# Designing a minibinder against an RluA family pseudouridine synthase

The target is an RluA family pseudouridine synthase from Candidatus Saccharibacteria.

Target sequence: MIGARTPEAFELLKKQFSQHLAKKTYIAIVDGTPSLSTAKIDVPIGRNPAAPSTFRPDPKGKPAQTVYQTLASNGILSAIKLCPQTGRTHQLRVHMKHLGVPIHGDRVYSKAADRLYLHAYKLEITTQPGKRQTFTAPLPSEFTDLFPELNNESNL

Starting binder: HSPAEDIEELREIRESLREMLRRLRRGRARGEDAARLMRLMRSALRLFLRLMQRASSEDLEEVIELAEEIYDLAEDILKEMEKRQ

This is the structural model for those sequences.
Amino acid sequence: MIGARTPEAFELLKKQFSQHLAKKTYIAIVDGTPSLSTAKIDVPIGRNPAAPSTFRPDPKGKPAQTVYQTLASNGILSAIKLCPQTGRTHQLRVHMKHLGVPIHGDRVYSKAADRLYLHAYKLEITTQPGKRQTFTAPLPSEFTDLFPELNNESNL
Amino acid sequence: HSPAEDIEELREIRESLREMLRRLRRGRARGEDAARLMRLMRSALRLFLRLMQRASSEDLEEVIELAEEIYDLAEDILKEMEKRQ
């Protein structure tokens, strides 16, 4: 039996964690082209009861929000900028599958390929009180080989 | 402790929480579960805060993902405990 103070203590720990919340920008290659080039996905996520290591859209799930922008498309694949506003497990993978454009190479929510085409491009985090830093990781060549437009980092 | 050791400890916490959640979903609550959950979450926060100051940029994506998944699991565990009570 959980004690009366457990939920309160958990919320205090969560608040301390959120004070260091990262702002994240991902670049993904997805199968297909989103019908809207830019949108906010506001779809709650929960565990799949039939496969508990996986997740699905669920109206009774936890709030999950992702902003996306289509950067390029070739009619079969698209390069997408993804900015999750929440940090739910598998959020980007579940949201892109939900739109009908799963992340290319996602072995859990789509078909495997040479890799999962999801890359954490930019992380903005608080490292100490009053010190916020931005880290950028160059795109792997397999992304820019598919979409040379991604070499122009001013659009990312 | 090194950032690599701290990251491995976060992975161990994640696995401990996954095991606890699986057991709770099978209806096998233990009297120590709430206390153990809170100890694991305090440890995870301590490790996360230390890593935010010390980890390389290559490690930070994994650290943030681990922390997010750990908190996501903890929320599920709390909900399962409430269902059993």

None of these binders has been made or tested, so every structure and binding effect is a computed prediction.

## 1. Methionine 81 to phenylalanine, glutamate 82 to isoleucine

Q: In the binder's third helix, Met81 rests on target Ile2, while Glu82 grazes target Ile2 and Pro7. Should I expect phenylalanine and isoleucine in their places to leave binding intact, or change it?

A: Leave it intact, by prediction. Neither new side chain keeps hold of the target, which suggests that this helix end contributes little. The starting design remains the incumbent, the best so far and the basis of the next mutant.

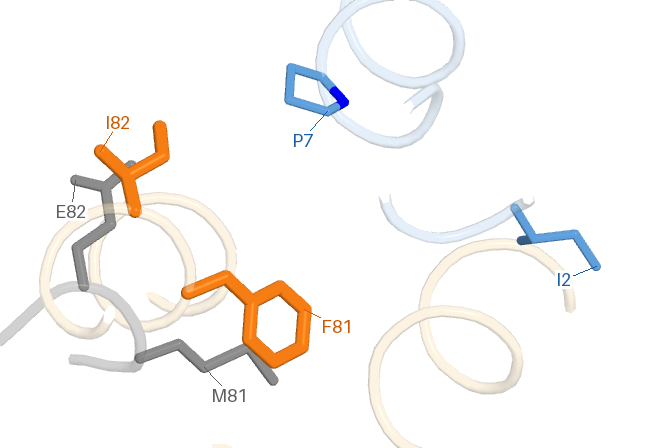
Methionine 81 to phenylalanine and glutamate 82 to isoleucine near target Ile2 and Pro7, with old side chains gray, new ones orange and target residues blue. In every panel, a dashed line is a polar contact in that particular model; the text follows the consensus of the predictions, so the two can differ.

## 2. Arginine 25 to methionine

Q: Arg25, in the binder's first helix, lies close to another positive charge, target Arg47. Should I prioritize methionine here when choosing which binders to make?

A: Yes; predicted binding rises greatly, and this mutant becomes the incumbent. Met25 settles against target Pro52, while binder Met52 reaches target Thr127 and binder Leu78 reaches target Thr6. Relief of charge repulsion is the likely reason, perhaps helped by the new packing.

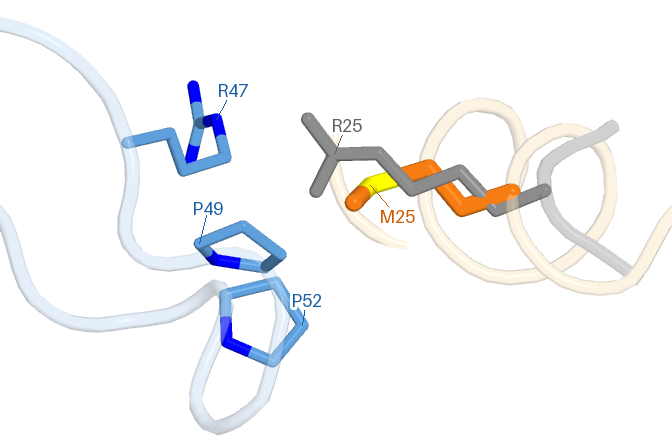
Arginine 25 to methionine, with target Arg47, Pro49 and Pro52.

## 3. Leucine 73 to phenylalanine

Q: Binder Leu73, in the third helix, only brushes target Arg47. Is the phenylalanine mutant a stronger binder than the incumbent?

A: No, it is predicted to be weaker, and leucine stays. The ring does lie against target Arg47, so the contacts leave the loss unexplained.

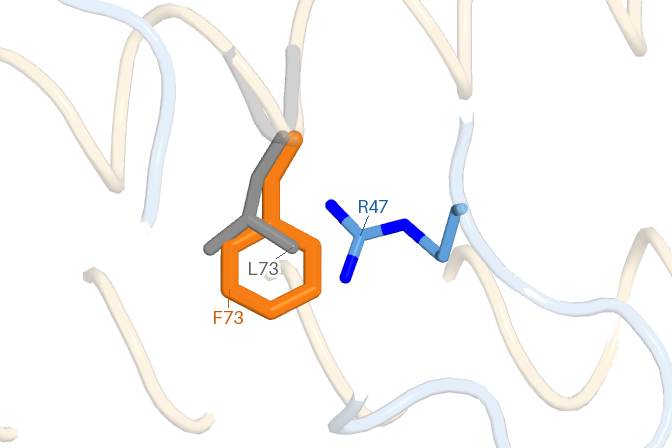
Leucine 73 to phenylalanine, with target Arg47.

## 4. Aspartate 76 to glutamate

Q: Binder Asp76, in the third helix, forms salt bridges with target Arg47 and Lys62. Should I expect glutamate to preserve binding, or change it?

A: Change it, much for the worse in the prediction, so aspartate stays. The mutant cannot be placed reliably on the target, leaving its contacts unknown. Glutamate keeps the charge but adds a carbon, so the site may depend on aspartate's shorter reach.

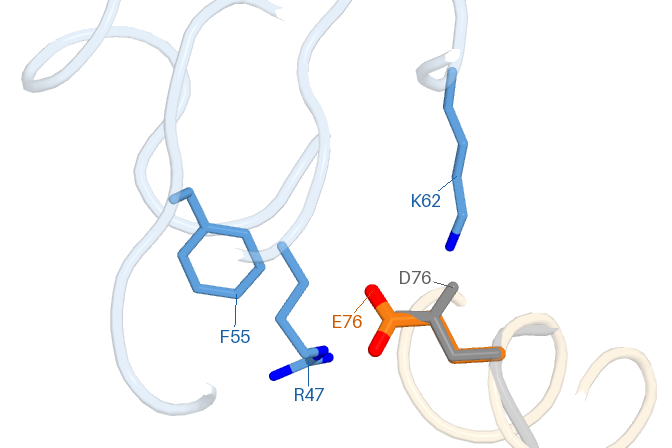
Aspartate 76 to glutamate, laid onto the earlier design's pose, with target Arg47, Phe55 and Lys62.

## 5. Glutamate 61 to threonine

Q: Binder Glu61, early in the third helix, sits against target Ala120. Does threonine here deserve priority?

A: Yes; computed binding rises, and Thr61 joins Met25 in the incumbent. Threonine hydrogen-bonds to the backbone of target Ala120, a job that plausibly suits its short, hydroxyl-bearing side chain. Binder Phe48, Ala55 and Asp59 gain contacts with target Leu21, Phe135 and His119, respectively.

Some contacts lapse, including that of binder Met25 with target Pro52. This suggests that the earlier gain at position 25 owes more to removing arginine than to packing methionine.

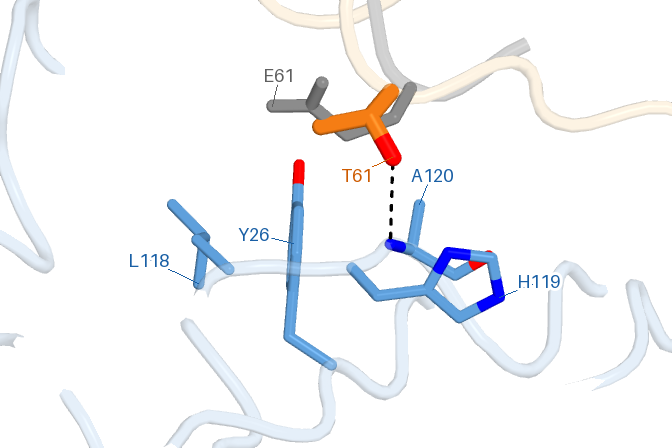
Glutamate 61 to threonine, with the old binder laid onto the new pose, near target Tyr26, Leu118, His119 and Ala120.

## 6. Leucine 45 to phenylalanine

Q: Binder Leu45, in the second helix, lies against target Gln16 and Phe17. Does phenylalanine make a stronger binder than the incumbent?

A: No, the two are predicted to be equivalent, and leucine stays. Phe45 keeps those neighbors and adds target Leu13, but binder Arg42 loses its own contact with that residue. The larger ring may simply trade one contact for another.

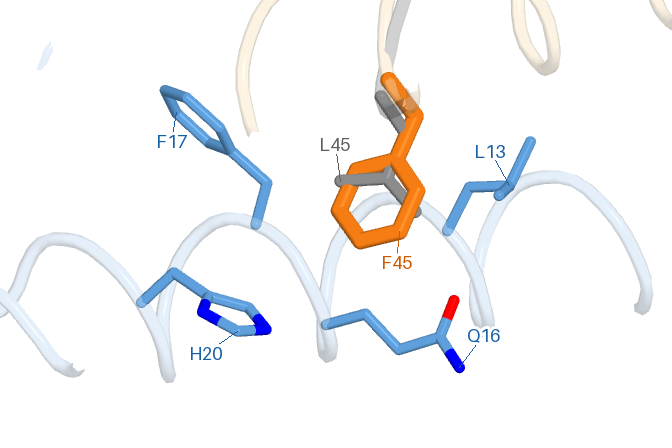
Leucine 45 to phenylalanine, with target Leu13, Gln16, Phe17 and His20.

## 7. Glutamate 68 to serine

Q: Binder Glu68, in the third helix, forms a salt bridge with target Lys24 and touches target Gly87. Should I expect serine to leave binding intact, or change it?

A: Leave it intact, as modelled; the incumbent stands. Ser68 only skims target Gly87 and Thr89, and the salt bridge is gone. A new hydrogen bond from binder Glu65 to target Tyr26 may compensate, or the bridge may be worth little.

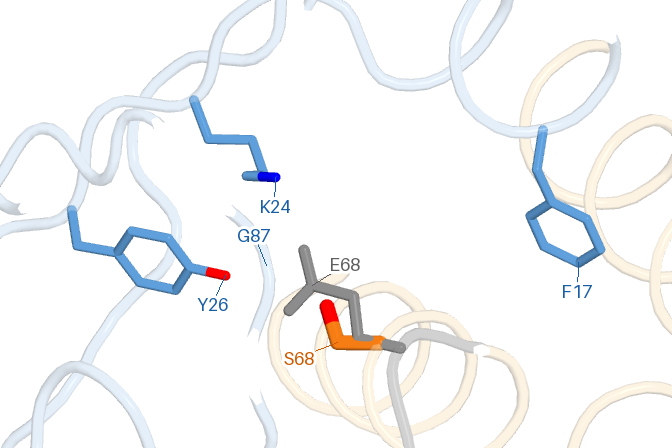
Glutamate 68 to serine, with target Phe17, Lys24, Tyr26 and Gly87.

## 8. Aspartate 72 to serine

Q: Binder Asp72, midway along the third helix, makes salt bridges with target Lys62 and Arg88 and hydrogen bonds with target Lys62 and Thr89. Should I prioritize serine here?

A: There is no particular reason to; predicted binding is about the same, and aspartate stays. Ser72 hydrogen-bonds to target Arg47 instead, while binder Glu75 and Asp76 lose their bridges to target Arg88 and Lys62, respectively. Fresh packing elsewhere, including binder Glu65 on target His90, may help offset these losses.

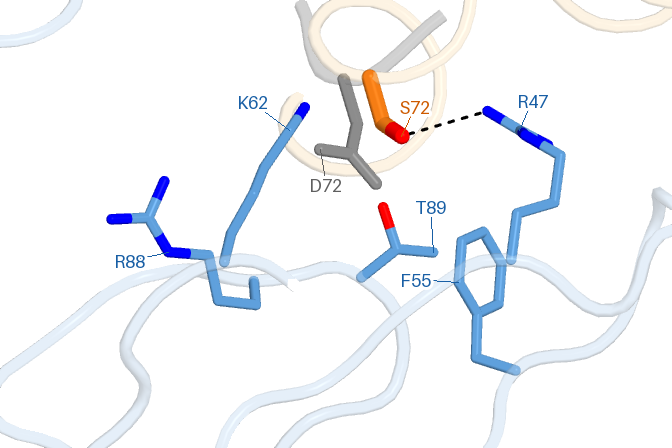
Aspartate 72 to serine, with target Arg47, Phe55, Lys62, Arg88 and Thr89.

## 9. Glutamate 75 to alanine

Q: Binder Glu75, in the third helix, leans on target Phe10 and pairs with the charges of target Lys14, Lys62 and Arg88. Is the alanine mutant stronger than the incumbent?

A: No, its predicted binding is weaker, and it is dropped. Ala75 scarcely reaches target Lys62, and binder Tyr71 loses contact with target Phe10 and Leu13. The cost probably reflects both the missing salt bridges and the thinner packing.

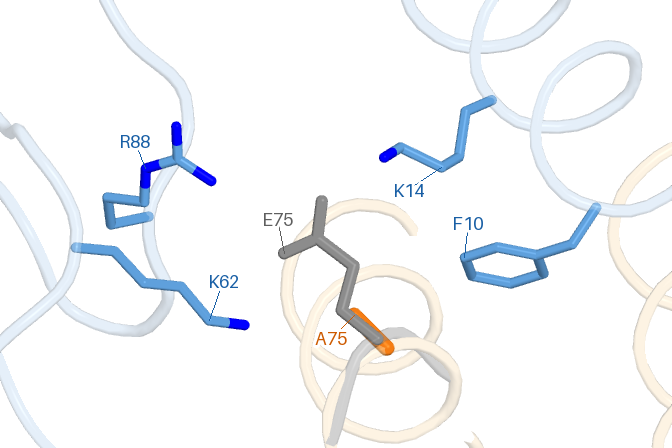
Glutamate 75 to alanine, with target Phe10, Lys14, Lys62 and Arg88.

## 10. Glutamate 69 to lysine

Q: Binder Glu69, in the third helix, rests on target Thr89. Should I expect lysine to leave binding intact, or change it?

A: Change it, with a large predicted loss; the incumbent stands. Lys69 still meets target Thr89, but the binder shifts, and its second helix gives up contacts with target Leu13, His20 and Leu21 while gaining others with Ile125 and Phe135. A positive charge is plausibly unwelcome on a helix facing so many target lysines and arginines.

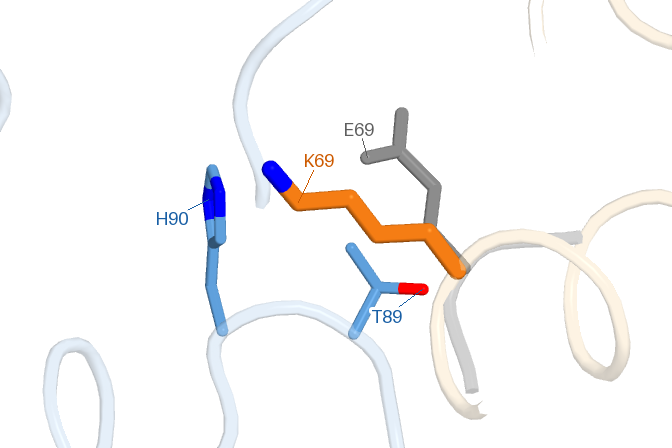
Glutamate 69 to lysine, with target Thr89 and His90.

## 11. Alanine 67 to leucine

Q: Binder Ala67, in the third helix, touches target Phe17. Should leucine here be a priority?

A: Not particularly; modelled binding is essentially unchanged, and alanine stays. Leu67 meets the same ring, while binder Tyr71 parts from target Leu13. There seems to be room for the extra bulk but no reward for it.

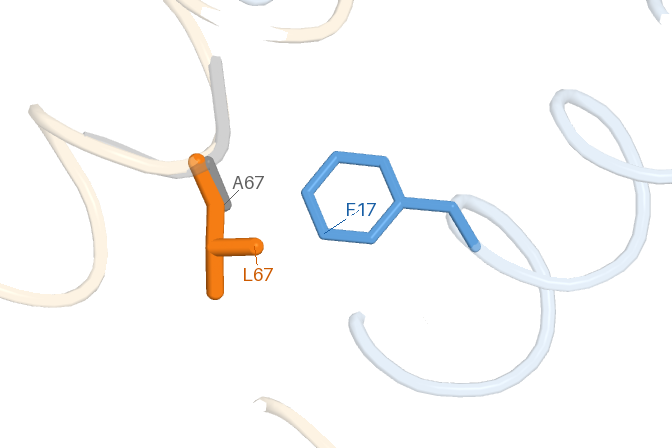
Alanine 67 to leucine, with target Phe17.

## 12. Aspartate 72 to tryptophan

Q: Binder Asp72 sits in a polar network with target Lys62, Arg88 and Thr89. Is the tryptophan mutant a stronger binder than the incumbent?

A: No, it is predicted to be far weaker, and it is set aside. No trustworthy bound arrangement emerges from which to read contacts. Since serine is tolerated here, tryptophan's bulk is a likelier cause than the loss of charge.

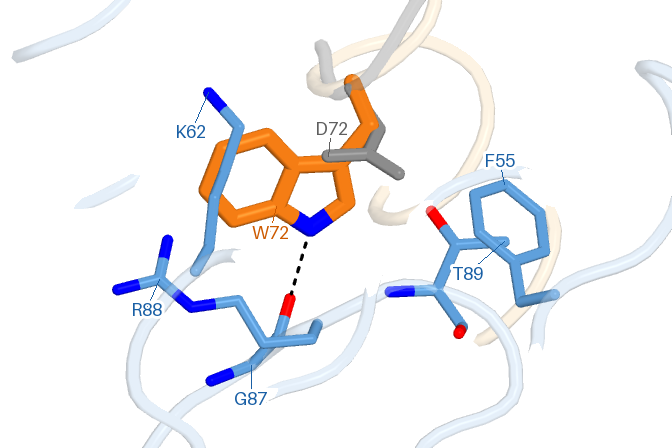
Aspartate 72 to tryptophan, with target Phe55, Lys62, Gly87, Arg88 and Thr89.

## 13. Aspartate 76 to asparagine

Q: Binder Asp76 bridges target Arg47 and Lys62. Should I expect asparagine, similar in size but neutral, to preserve binding or change it?

A: Change it; computed binding falls sharply, and aspartate stays. Asn76 offers a hydrogen bond to target Lys62 in place of the salt bridges, and packing rearranges elsewhere. Together with the glutamate mutant, this suggests that the position needs both a negative charge and a short side chain.

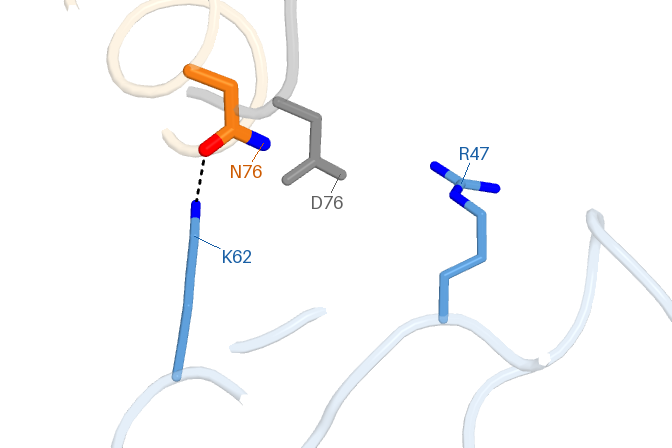
Aspartate 76 to asparagine, with target Arg47 and Lys62.

## 14. Leucine 21 to glutamate, isoleucine 64 to arginine

Q: Binder Leu21, in the first helix, grazes target Arg47. Binder Ile64, in the third, nestles against the target's own Leu21 and Leu123. Should I prioritize glutamate at 21 together with arginine at 64?

A: No; predicted binding falls steeply, and neither mutation is kept. Glu21 forms a salt bridge with target Arg47. Arg64 retains the leucine contacts and hydrogen-bonds to target Tyr26 and the backbone of target Leu21, but its charge lands beside target Lys24, and the binder shifts. Putting a cation among nonpolar residues and next to a lysine could explain the loss, though neither mutation is tried alone.

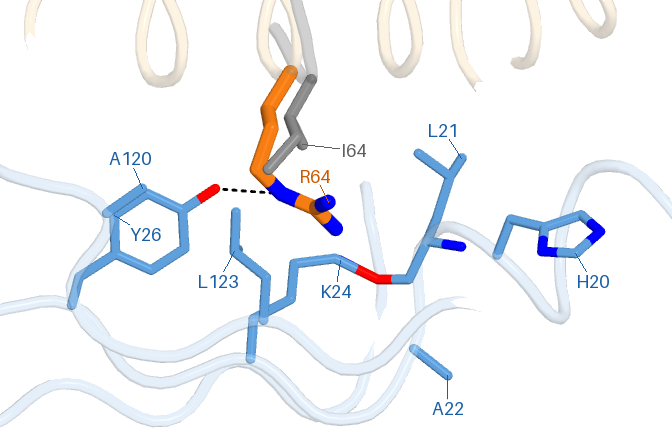
Isoleucine 64 to arginine, with target His20, Leu21, Ala22, Lys24, Tyr26, Ala120 and Leu123.

## 15. Methionine 41 to isoleucine, glutamate 75 to alanine

Q: Binder Met41, in the second helix, touches target Phe10. So does binder Glu75, which also bridges to target Lys14, Lys62 and Arg88. Does isoleucine at 41 with alanine at 75 bind more strongly than the incumbent?

A: No, about equally by prediction, so the incumbent stands. Ile41 contacts target Leu13, and Ala75 touches target Phe10 without the salt bridges. Binder Leu21, Met25 and Leu45 pick up target Arg47, Pro52 and Leu13, respectively. Because Ala75 alone is a loss, Ile41 appears to compensate, perhaps through this repacking; its effect with Glu75 present is unknown.

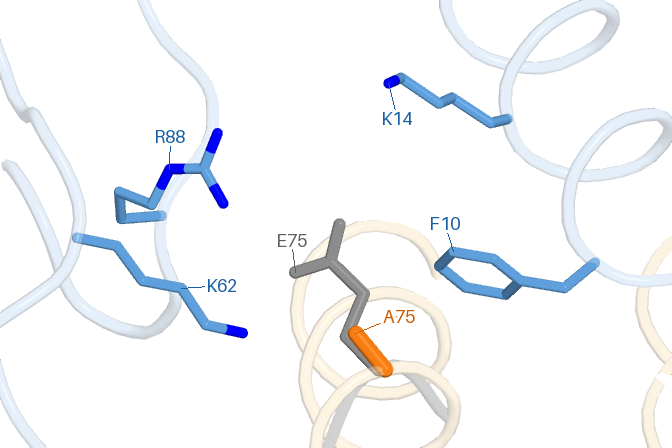
Glutamate 75 to alanine, with target Phe10, Lys14, Lys62 and Arg88.

## 16. Alanine 55 to glycine

Q: Binder Ala55, in the loop between the second and third helices, rests on target Phe135. Should I expect glycine to leave binding intact, or change it?

A: Leave it intact, according to the prediction; alanine stays. Gly55 hardly meets target Phe135, but binder Met52 gains contact with that ring amid other exchanges, possibly covering for the missing methyl group.

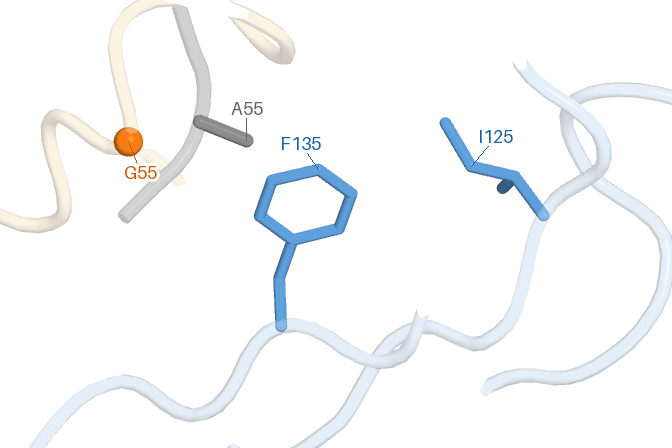
Alanine 55 to glycine, with target Ile125 and Phe135.

## 17. Arginine 18 to phenylalanine, glutamate 69 to serine

Q: Binder Arg18, in the first helix, has no lasting target contact, while binder Glu69 rests on target Thr89. Should I prioritize phenylalanine at 18 together with serine at 69?

A: Yes; predicted binding rises, and both mutations enter the incumbent. Phe18 lies against target Pro52 and Ser53, binder Leu21 gains contact with target Arg47, and Ser69 only brushes target Thr89. Aromatic rings often pack well on proline, which could explain the gain, but the two mutations cannot be credited separately.

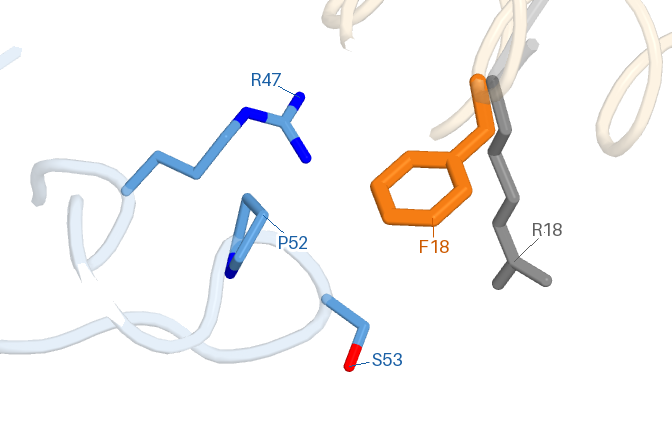
Arginine 18 to phenylalanine, with target Arg47, Pro52 and Ser53.

## 18. Arginine 46 to glycine

Q: Binder Arg46, in the second helix, makes no persistent contact with the target. Is the glycine mutant stronger than the incumbent?

A: No, it is modelled as equivalent, and arginine stays. Gly46 has no regular target partner either, so the position probably matters little to the interface.

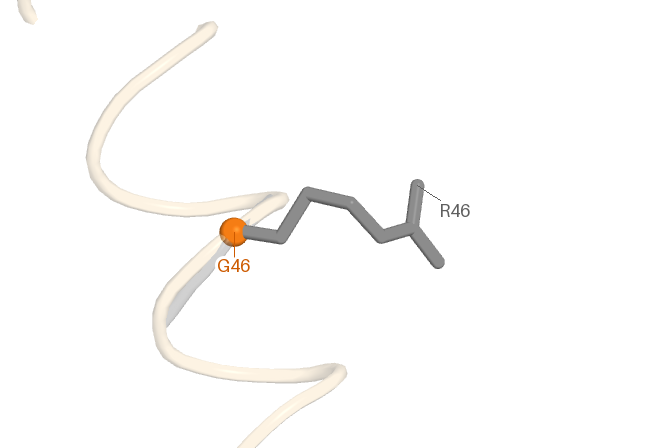
Arginine 46 to glycine, with no target residue near enough to draw.

## The resulting design

The best design overall carries arginine 18 to phenylalanine, arginine 25 to methionine, glutamate 61 to threonine and glutamate 69 to serine. It is predicted to bind far better than the starting design, and its interface is modelled with confidence.

Final binder: HSPAEDIEELREIRESLFEMLRRLMRGRARGEDAARLMRLMRSALRLFLRLMQRASSEDLTEVIELAESIYDLAEDILKEMEKRQ

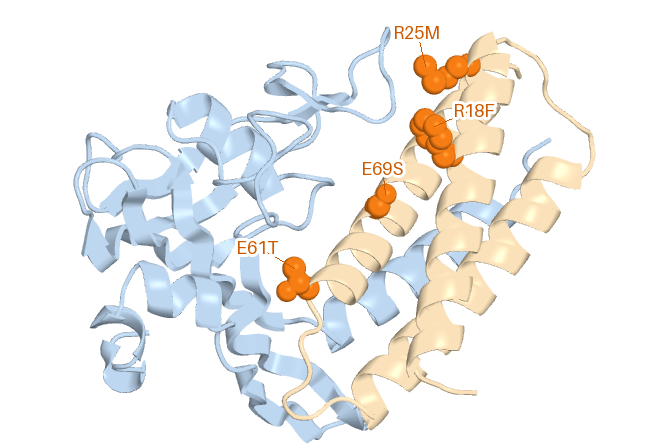
The whole final complex, with the target pale blue, the binder pale orange and side chains that differ from the start as orange spheres.

## What this target wants from a binder

The predictions favor an acidic third helix facing target Lys14, Arg47, Lys62 and Arg88. Binder position 76 is especially demanding: neither glutamate nor asparagine can stand in for aspartate. Binder Glu75 helps, though Ile41 appears able to offset its loss. Position 72 accepts a small polar residue, aspartate or serine, and the salt bridge from position 68 is dispensable.

Beside these charges, the modelled interface is largely nonpolar. Binder Leu45, Phe48, Tyr71 and Leu78 cover the target helix bearing Phe10, Leu13 and Phe17, while binder Ile64 meets target Leu21 and Leu123. Extra bulk at binder positions 45 and 67 brings no predicted gain. The predictions also favor threonine at 61, within hydrogen-bonding reach of the target Ala120 backbone, and neutral methionine at 25 near target Arg47. Phenylalanine at 18 and serine at 69 are favored as a pair.

They argue against large aromatics at binder positions 72 and 73, and against positive charge at 25, 69 and probably 64, where the binder approaches the target's basic surface.